The target is a DinB superfamily protein from Niabella.

Target sequence: MQTVVVQEAMLLPGFTASADAFIERLKTVPGTAFNRVPFDGSWSPAQVGDHVHKFLGGIDAALRMPRAEPDRAPDAHEPLLREIFLNFDRKSKAPAIVEPSKDRIGKEELITALAQITGTLCIRISEGNLLARCVGLPFPTIGDMTGMEWVLFGDYHLQRHTHQLEQMQPFFNKV

Starting binder sequence: MKRPSENMTAEDRREIFELFREYKDRGLDFDLFVEYLRREYGFSREQAEFYKILLAIAARYGRYEV

Folding the sequences together gives this model.
């Protein structure tokens, strides 16, 4: 079997597991480290969480776009999304122009916000119609993505940011 | 307005990406970039801010033409 076809029924469980893992990892960050940059060139854990909250909101916006019949396999871009987010061999950098808030962010407030947007997305995903293209909010290098591909984008991106928090963990006790 | 976002072409996405890189390289005001997206393509502010995130991902990955 050369190609693995993405199973629509696994989208919600996969997304839910990845979102839960991210939130649980973020919860483990000590309060004293939450808003501190752990090493040069990194974001703080709070900034990572804020960024995740923003991109989840964006995925919700994409899933609310009008739908059109797919003009290709609904999972055609899954391999690209996997390569972008699940190739951990590259060192991750925060893009300079997509900065989360520089203000101190309350840990409990952010955890609550993440749980809320995750819950919204789980409902959105369970409402279905994920094989159709979401029209009008394209991915820059792909064009219109299907609902399935937006969910996979979110799932894989969450996994990447969970990995990012894991890489920070050894630094939380340093000055 | 150039065209509504549901009618964006591959060439539009290329032009937007090139402008994004210019703003990044020259340290220009990204609030103006967001307003450009809203004015020329009809994005809401939420959509334009999200598109900035997507552009940053695409720039880091380097596969604009796929």
């Amino acid at each position: 079997m050369q190609t693995v076809v993405v199973q629509e029924a696994m989208l919600l469980p996969g997304f839910t597991a990845s979102a839960d893992a991210f939130i649980e990892r973020l919860k483990t960050v000590p309060g004293t480290a939450f808003n501190r940059v752990p090493f040069d060139g990194s974001w703080s854990p709070a900034q990572v969480g804020d960024h995740v909250h923003k991109f989840l909101g964006g995925i919700d916006a994409a899933l609310r776009m009008p739908r059109a019949e797919p003009d290709r396999a609904p999972d055609a871009h899954e391999p690209l999304l996997r390569e972008i987010f699940l190739n951990f061999d590259r060192k991750s950098k925060a893009p300079a122009i997509v900065e989360p808030s520089k203000d101190r962010i309350g840990k409990e407030e952010l955890i609550t916000a993440l749980a809320q947007i995750t819950g919204t997305l789980c409902i959105r995903i369970s409402e279905g119609n994920l094989l159709a293209r979401c029209v009008g909010l394209p991915f820059p290098t792909i064009g219109d993505m299907t609902g399935m591909e937006w969910v996979l984008f979110g799932d894989y991106h969450l996994q990447r940011h969970t990995h990012q928090l894991e890489q920070m963990q050894p630094f939380f006790n340093k000055v | 307005m150039k065209r509504p976002s549901e009618n964006m072409t591959a060439e539009d996405r290329r032009e937007i990406f090139e402008l994004f890189r210019e703003y990044k390289d020259r340290g220009l005001d990204f609030d103006l970039f967001v307003e450009y997206l809203r004015r020329e393509y009809g994005f809401s502010r939420e959509q334009a801010e999200f598109y900035k995130i997507l552009l940053a991902i695409a720039a880091r990955y380097g596969r604009y033409e796929v």

Every structure and binding outcome described here is computed rather than measured.

## Trial 1: I57D/A58L

What does I57D/A58L do to the starting binder, whose I57 touches target F85 and F153 while A58 grazes target P140 and T141? Predicted binding is improved, and this design becomes the template for further mutations. D57 hydrogen-bonds to target H157, and L58 nestles against target I84, F139 and P140. The polar partnership, the fuller hydrophobic packing or both may be responsible.

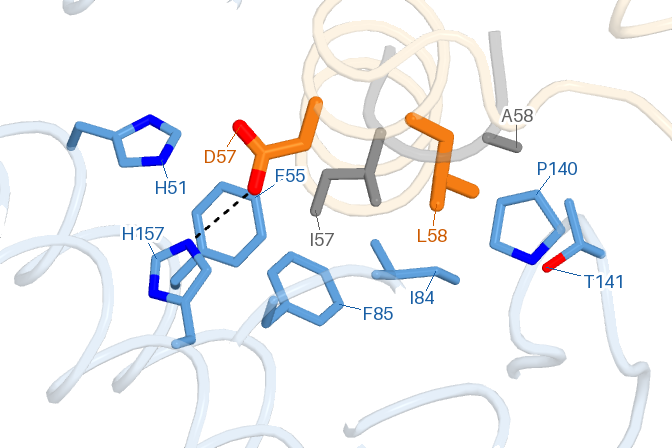
I57D/A58L, with old side chains gray, new ones orange and target residues blue, including I84, P140 and H157. Throughout, dashed lines are the polar contacts of just the one model drawn; the description keeps to bonds found in a majority of the models.

## Trial 2: M8R/R13K

Binder M8 touches target P138, while R13 meets target P138 and G143 and hydrogen-bonds to the P140 backbone. How does M8R/R13K fare? Computed binding goes down sharply. R8 only brushes target G136, and K13 loses the backbone bond, perhaps because lysine lacks arginine's reach.

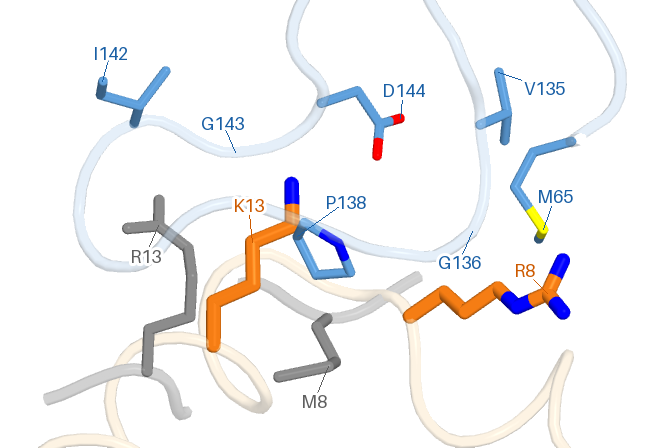
M8R/R13K near target G136, P138 and G143.

## Trial 3: L55K/L58V

Binder L55 and L58 both rest on target P140, with L58 also reaching I84 and F139. What follows from L55K/L58V? The pair is computed to be very unfavorable. Neither new residue holds a steady contact, and the binder shifts, suggesting that hydrophobic packing here helps seat it.

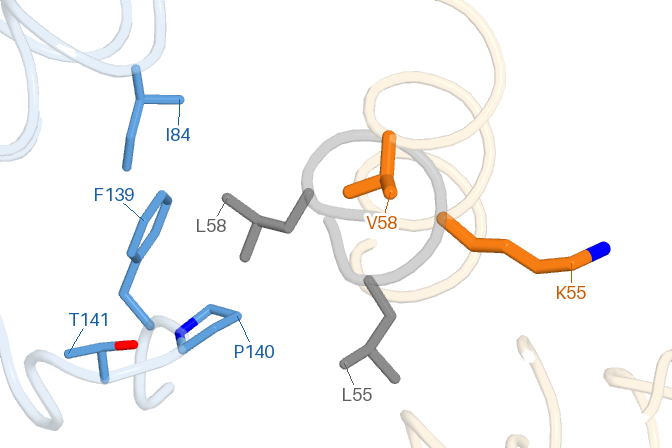
L55K/L58V beside target I84, F139 and P140.

## Trial 4: F17W/F30Y/D57E

Binder F17 touches target P140 and T141, F30 touches target I97 and V98, and D57 bonds to target H157. What does F17W/F30Y/D57E bring? Predicted binding is reduced. W17 has no stable partner, Y30 keeps only I97, and E57 bonds to target H51 instead. The larger side chains may fit less well, though their effects cannot be separated.

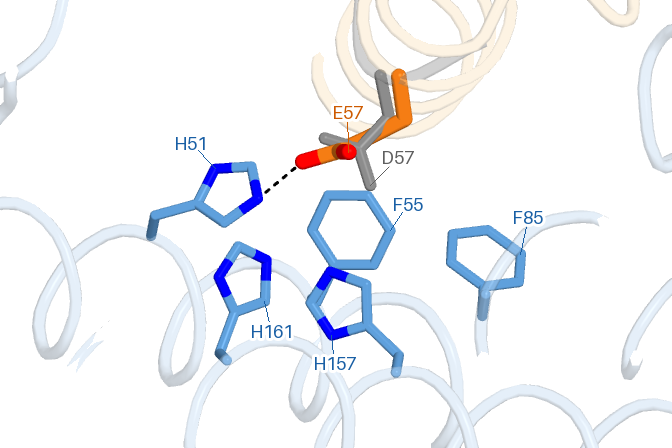
D57E among target H51, F55 and H157.

## Trial 5: F30V/L58V

What happens when F30V/L58V shrinks binder F30, on target I97 and V98, and L58, on target I84, F139 and P140? Computed binding goes down. V30 loses steady contact, while V58 stays on the target's F139–T141 loop but seems too short to reach I84.

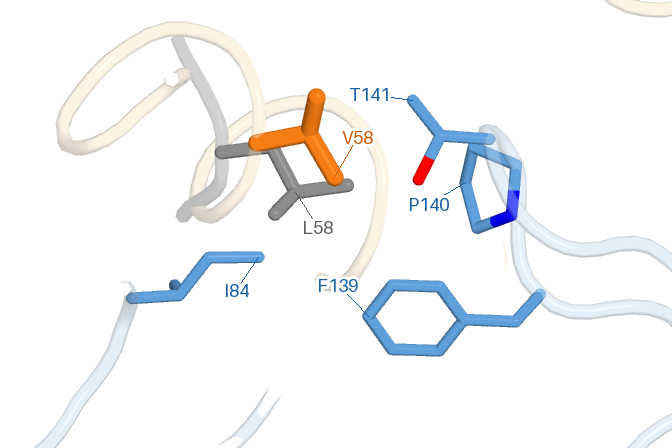
L58V with target I84, F139, P140 and T141.

## Trial 6: L54V/D57L/L58H

Binder L54 lies against target F55, F139, P140 and F153, D57 bonds to target H157, and L58 reaches target I84. How does L54V/D57L/L58H compare? It is predicted to diminish binding greatly. V54 retains only F139, L57 trades the hydrogen bond for target F85 and F153, and H58 misses I84. Thinner packing and the missing bond may both contribute.

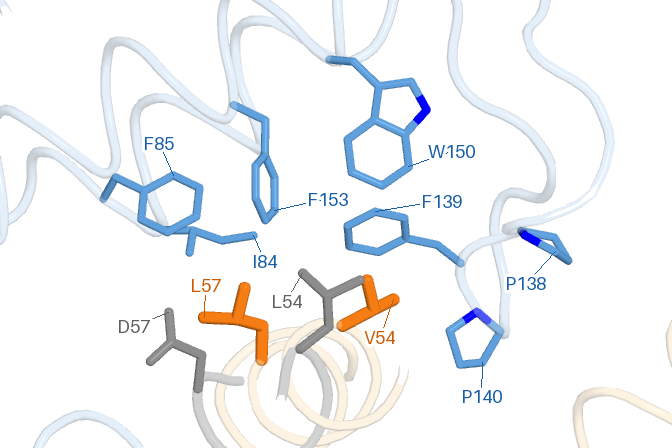
L54V/D57L amid target F85, F139 and F153.

## Trial 7: A56S/L58N

Binder A56 touches target V98, and L58 spans target I84, F139 and P140. What comes of making both polar with A56S/L58N? The change is computed to be unfavorable. S56 hydrogen-bonds to the V98 backbone and N58 to target T141, but I84 is released. The new bonds probably do not repay the cost of removing water from polar groups.

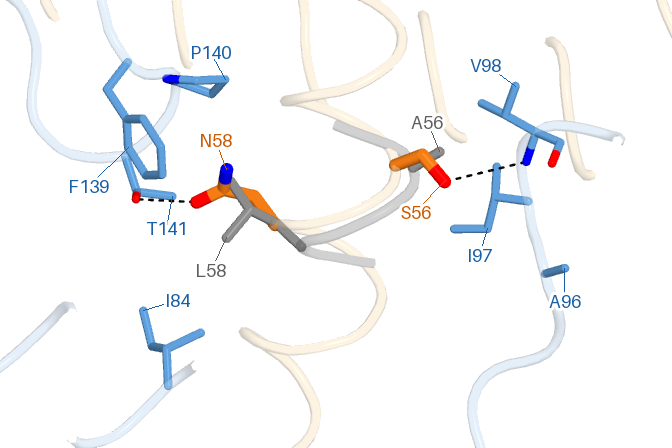
A56S/L58N near target I84, V98 and T141.

## Trial 8: Y51L/D57R

What does Y51L/D57R do, given that binder Y51 covers target P138 and P140 and D57 bonds to target H157? Predicted binding is greatly reduced. L51 leaves the prolines for target L137, and R57 touches target H51 without a hydrogen bond. Aromatic rings stack well on proline, so losing the ring plausibly adds to the cost.

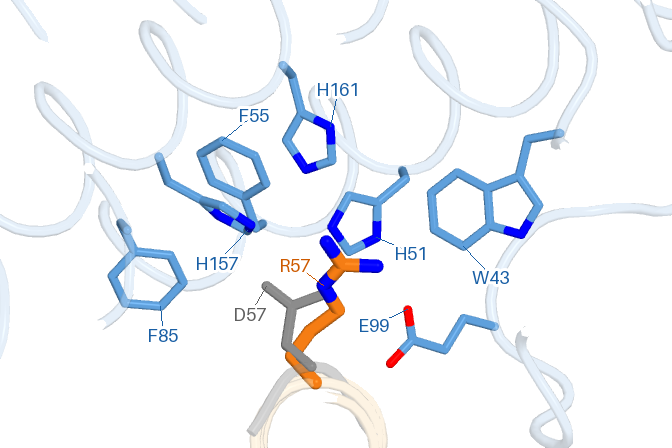
D57R with target H51, F55 and H157.

## Trial 9: D57R/L58V

How does D57R/L58V fare in place of binder D57, bonded to target H157, and L58, touching target I84, F139 and P140? Computed binding goes down steeply. R57 bonds to H157 but sits near the positive target R160, and V58 loses I84. Charge repulsion and poorer packing are likely causes.

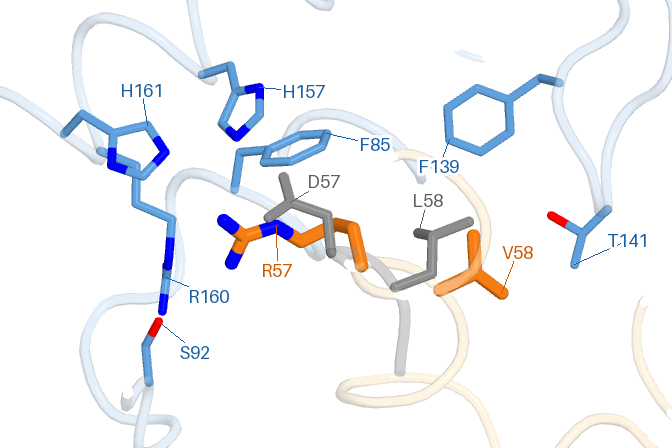
D57R/L58V beside target F139, H157 and R160.

## Trial 10: Y51F/L55M

Binder Y51 lies on target P138 and P140, and L55 on P140. What is the effect of Y51F/L55M? Predicted binding is essentially unchanged, and the template stays as it is. Both replacements keep those contacts, suggesting that the tyrosine hydroxyl matters little.

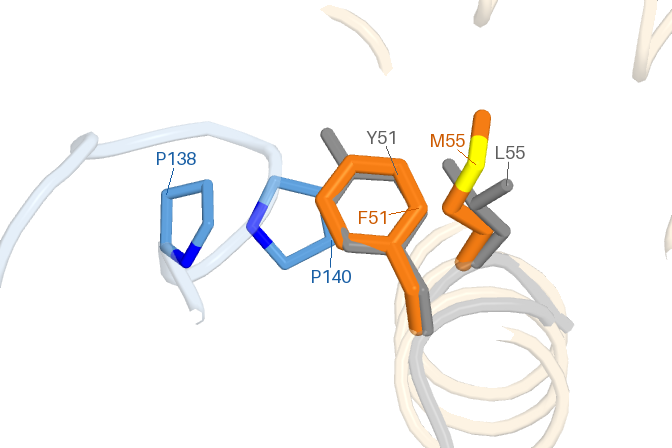
Y51F/L55M with target P138 and P140.

## Trial 11: Q47W/K52M/Y64T

Binder Q47 touches target L137, K52 touches target V98, and Y64 has no steady partner. Where does Q47W/K52M/Y64T lead? It is computed to be strongly unfavorable. W47 adds target G58 and W150, M52 skims target I97, and T64 remains unengaged. Binder F17 leaves target P140 and T141, but the contacts do not clearly explain so large a drop.

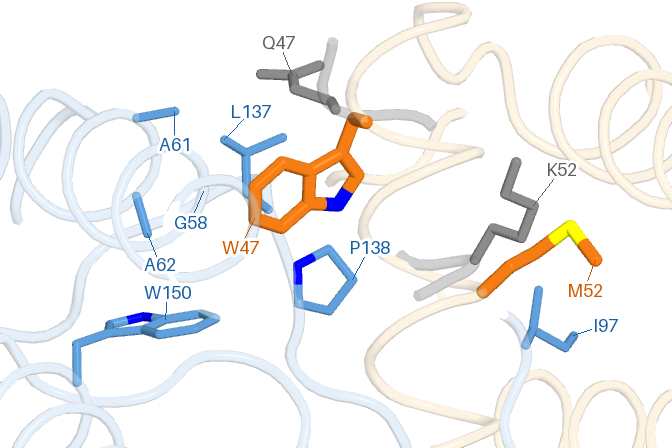
Q47W/K52M near target I97, L137 and W150.

## Trial 12: F50T/Y51F/Y61D

Binder F50 sits among target F55, G58, L137 and W150, Y51 covers target P138 and P140, and Y61 meets target F85, S92 and R160. What does F50T/Y51F/Y61D yield? Predicted binding is reduced. T50 loses both aromatic partners, F51 keeps the prolines, and D61 hardly reaches the target. Since Y51F is tolerated in trial 10, positions 50 and 61 are the likelier causes.

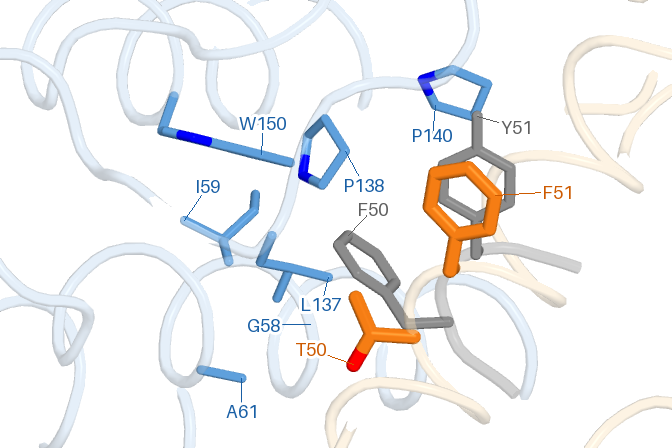
F50T/Y51F among target L137, P138, P140 and W150.

## Trial 13: D57N/L58S

With binder D57 bonded to target H157 and L58 against target I84, F139 and P140, what does D57N/L58S change? It is predicted to diminish binding severely. N57 touches target F85 without the hydrogen bond, and S58 makes only glancing contact. Both gains of trial 1 disappear, which probably explains the result.

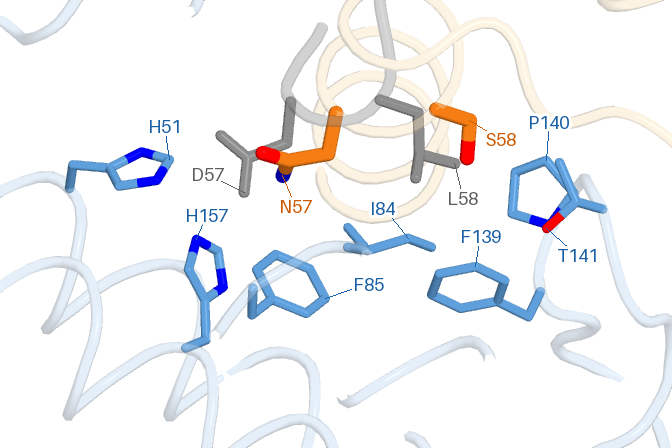
D57N/L58S near target F85, F139 and H157.

## Trial 14: E6A/F30M/Y61L

Binder E6 grazes target V135 and G136, F30 touches target I97 and V98, and Y61 meets target F85 and S92 while hydrogen-bonding to R160. How does E6A/F30M/Y61L perform? Computed binding goes up, and all three mutations join the template. A6 still only grazes, M30 has no steady contact, and L61 keeps just F85. Elsewhere, binder K24, L54 and L58 gain target I97, W150 and T141, respectively. The binder may settle better, but no single mutation can be credited.

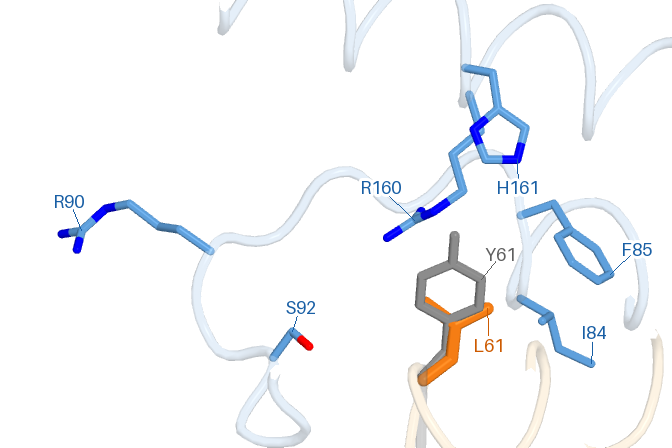
Y61L beside target F85, S92 and R160.

## Trial 15: S5A/L61F

Binder S5 hydrogen-bonds to the target G136 backbone, and L61 rests on target F85. What results from S5A/L61F? The pair is computed to be unfavorable. A5 lacks the bonding hydroxyl, while F61 touches target F85 and R160. The lost bond or the bulkier ring could be responsible.

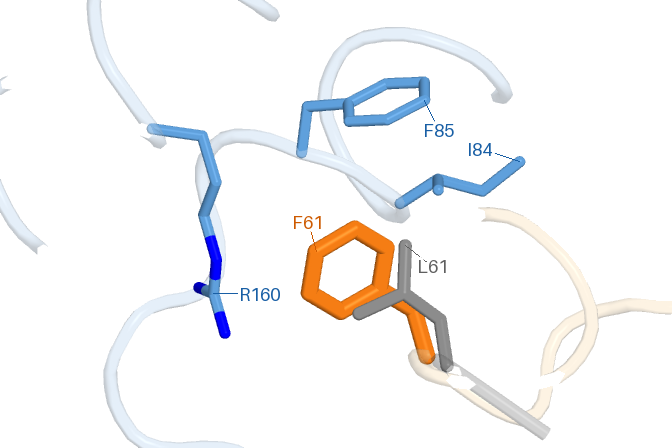
L61F with target I84, F85 and R160.

## Trial 16: Q47Y/Y51L/L61I

What happens with Q47Y/Y51L/L61I, where binder Q47 touches target L137, Y51 target P138 and P140, and L61 target F85? Predicted binding is sharply reduced. Y47 bonds to the target backbone at L137 and P138, but L51 loses P138, I61 loses F85, and binder R13 loses its bond to P140. These losses appear to outweigh the new bonds.

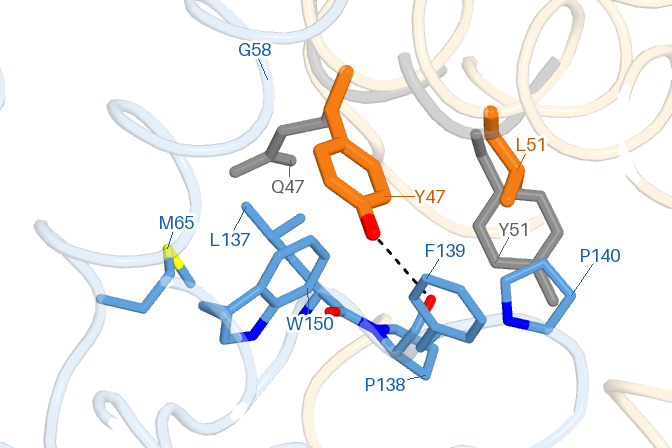
Q47Y/Y51L along target L137, P138 and P140.

## Trial 17: F50D/D57E/L58P

Binder F50 occupies the pocket by target F55 and W150, D57 now bonds to target H51 and H157, and L58 spans target I84 and F139–T141. What does F50D/D57E/L58P do? Computed binding goes down drastically. The binder cannot be placed reliably, so its contacts are unknown. A charge in a hydrophobic pocket and a proline within a helix are both plausible causes.

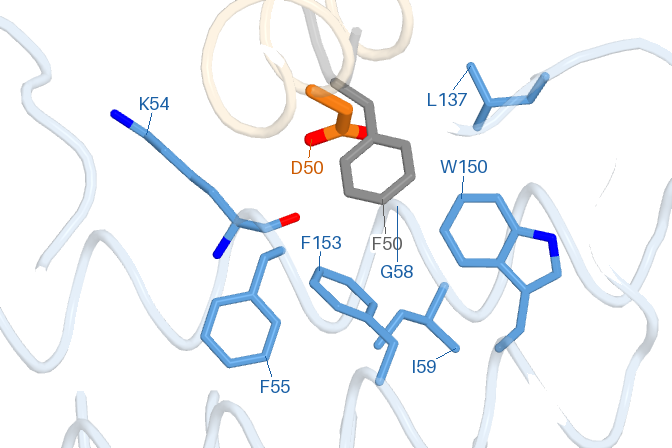
F50D with target F55, L137 and W150.

## What the predictions favor

The best design overall carries E6A/F30M/I57D/A58L/Y61L, from trials 1 and 14. Its predicted binding is improved over the start, and its interface is modelled with confidence.

Final binder sequence: MKRPSANMTAEDRREIFELFREYKDRGLDMDLFVEYLRREYGFSREQAEFYKILLADLARLGRYEV

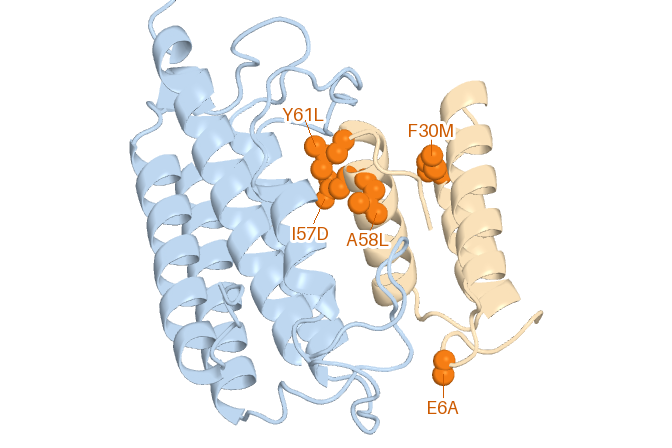
The final complex, with the target pale blue, the binder pale orange and the mutated side chains as orange spheres.

Because every trial combines mutations, individual preferences are inferred. The predictions favor a hydrophobic face on the binder's third helix: F50 and L54 in the aromatic patch around target W150, a ring at 51 and a nonpolar residue at 55 over target P140, L58 bridging target I84 and F139, and L61 on target F85. Beside this face, a short, acidic D57 suits target H51 and H157. Binder S5 and R13 hold the target's loop backbone at G136 and P140.

The predictions argue against shrinking those hydrophobic anchors or making them polar, putting a positive charge near target R160, and trading close packing for extra hydrogen bonds.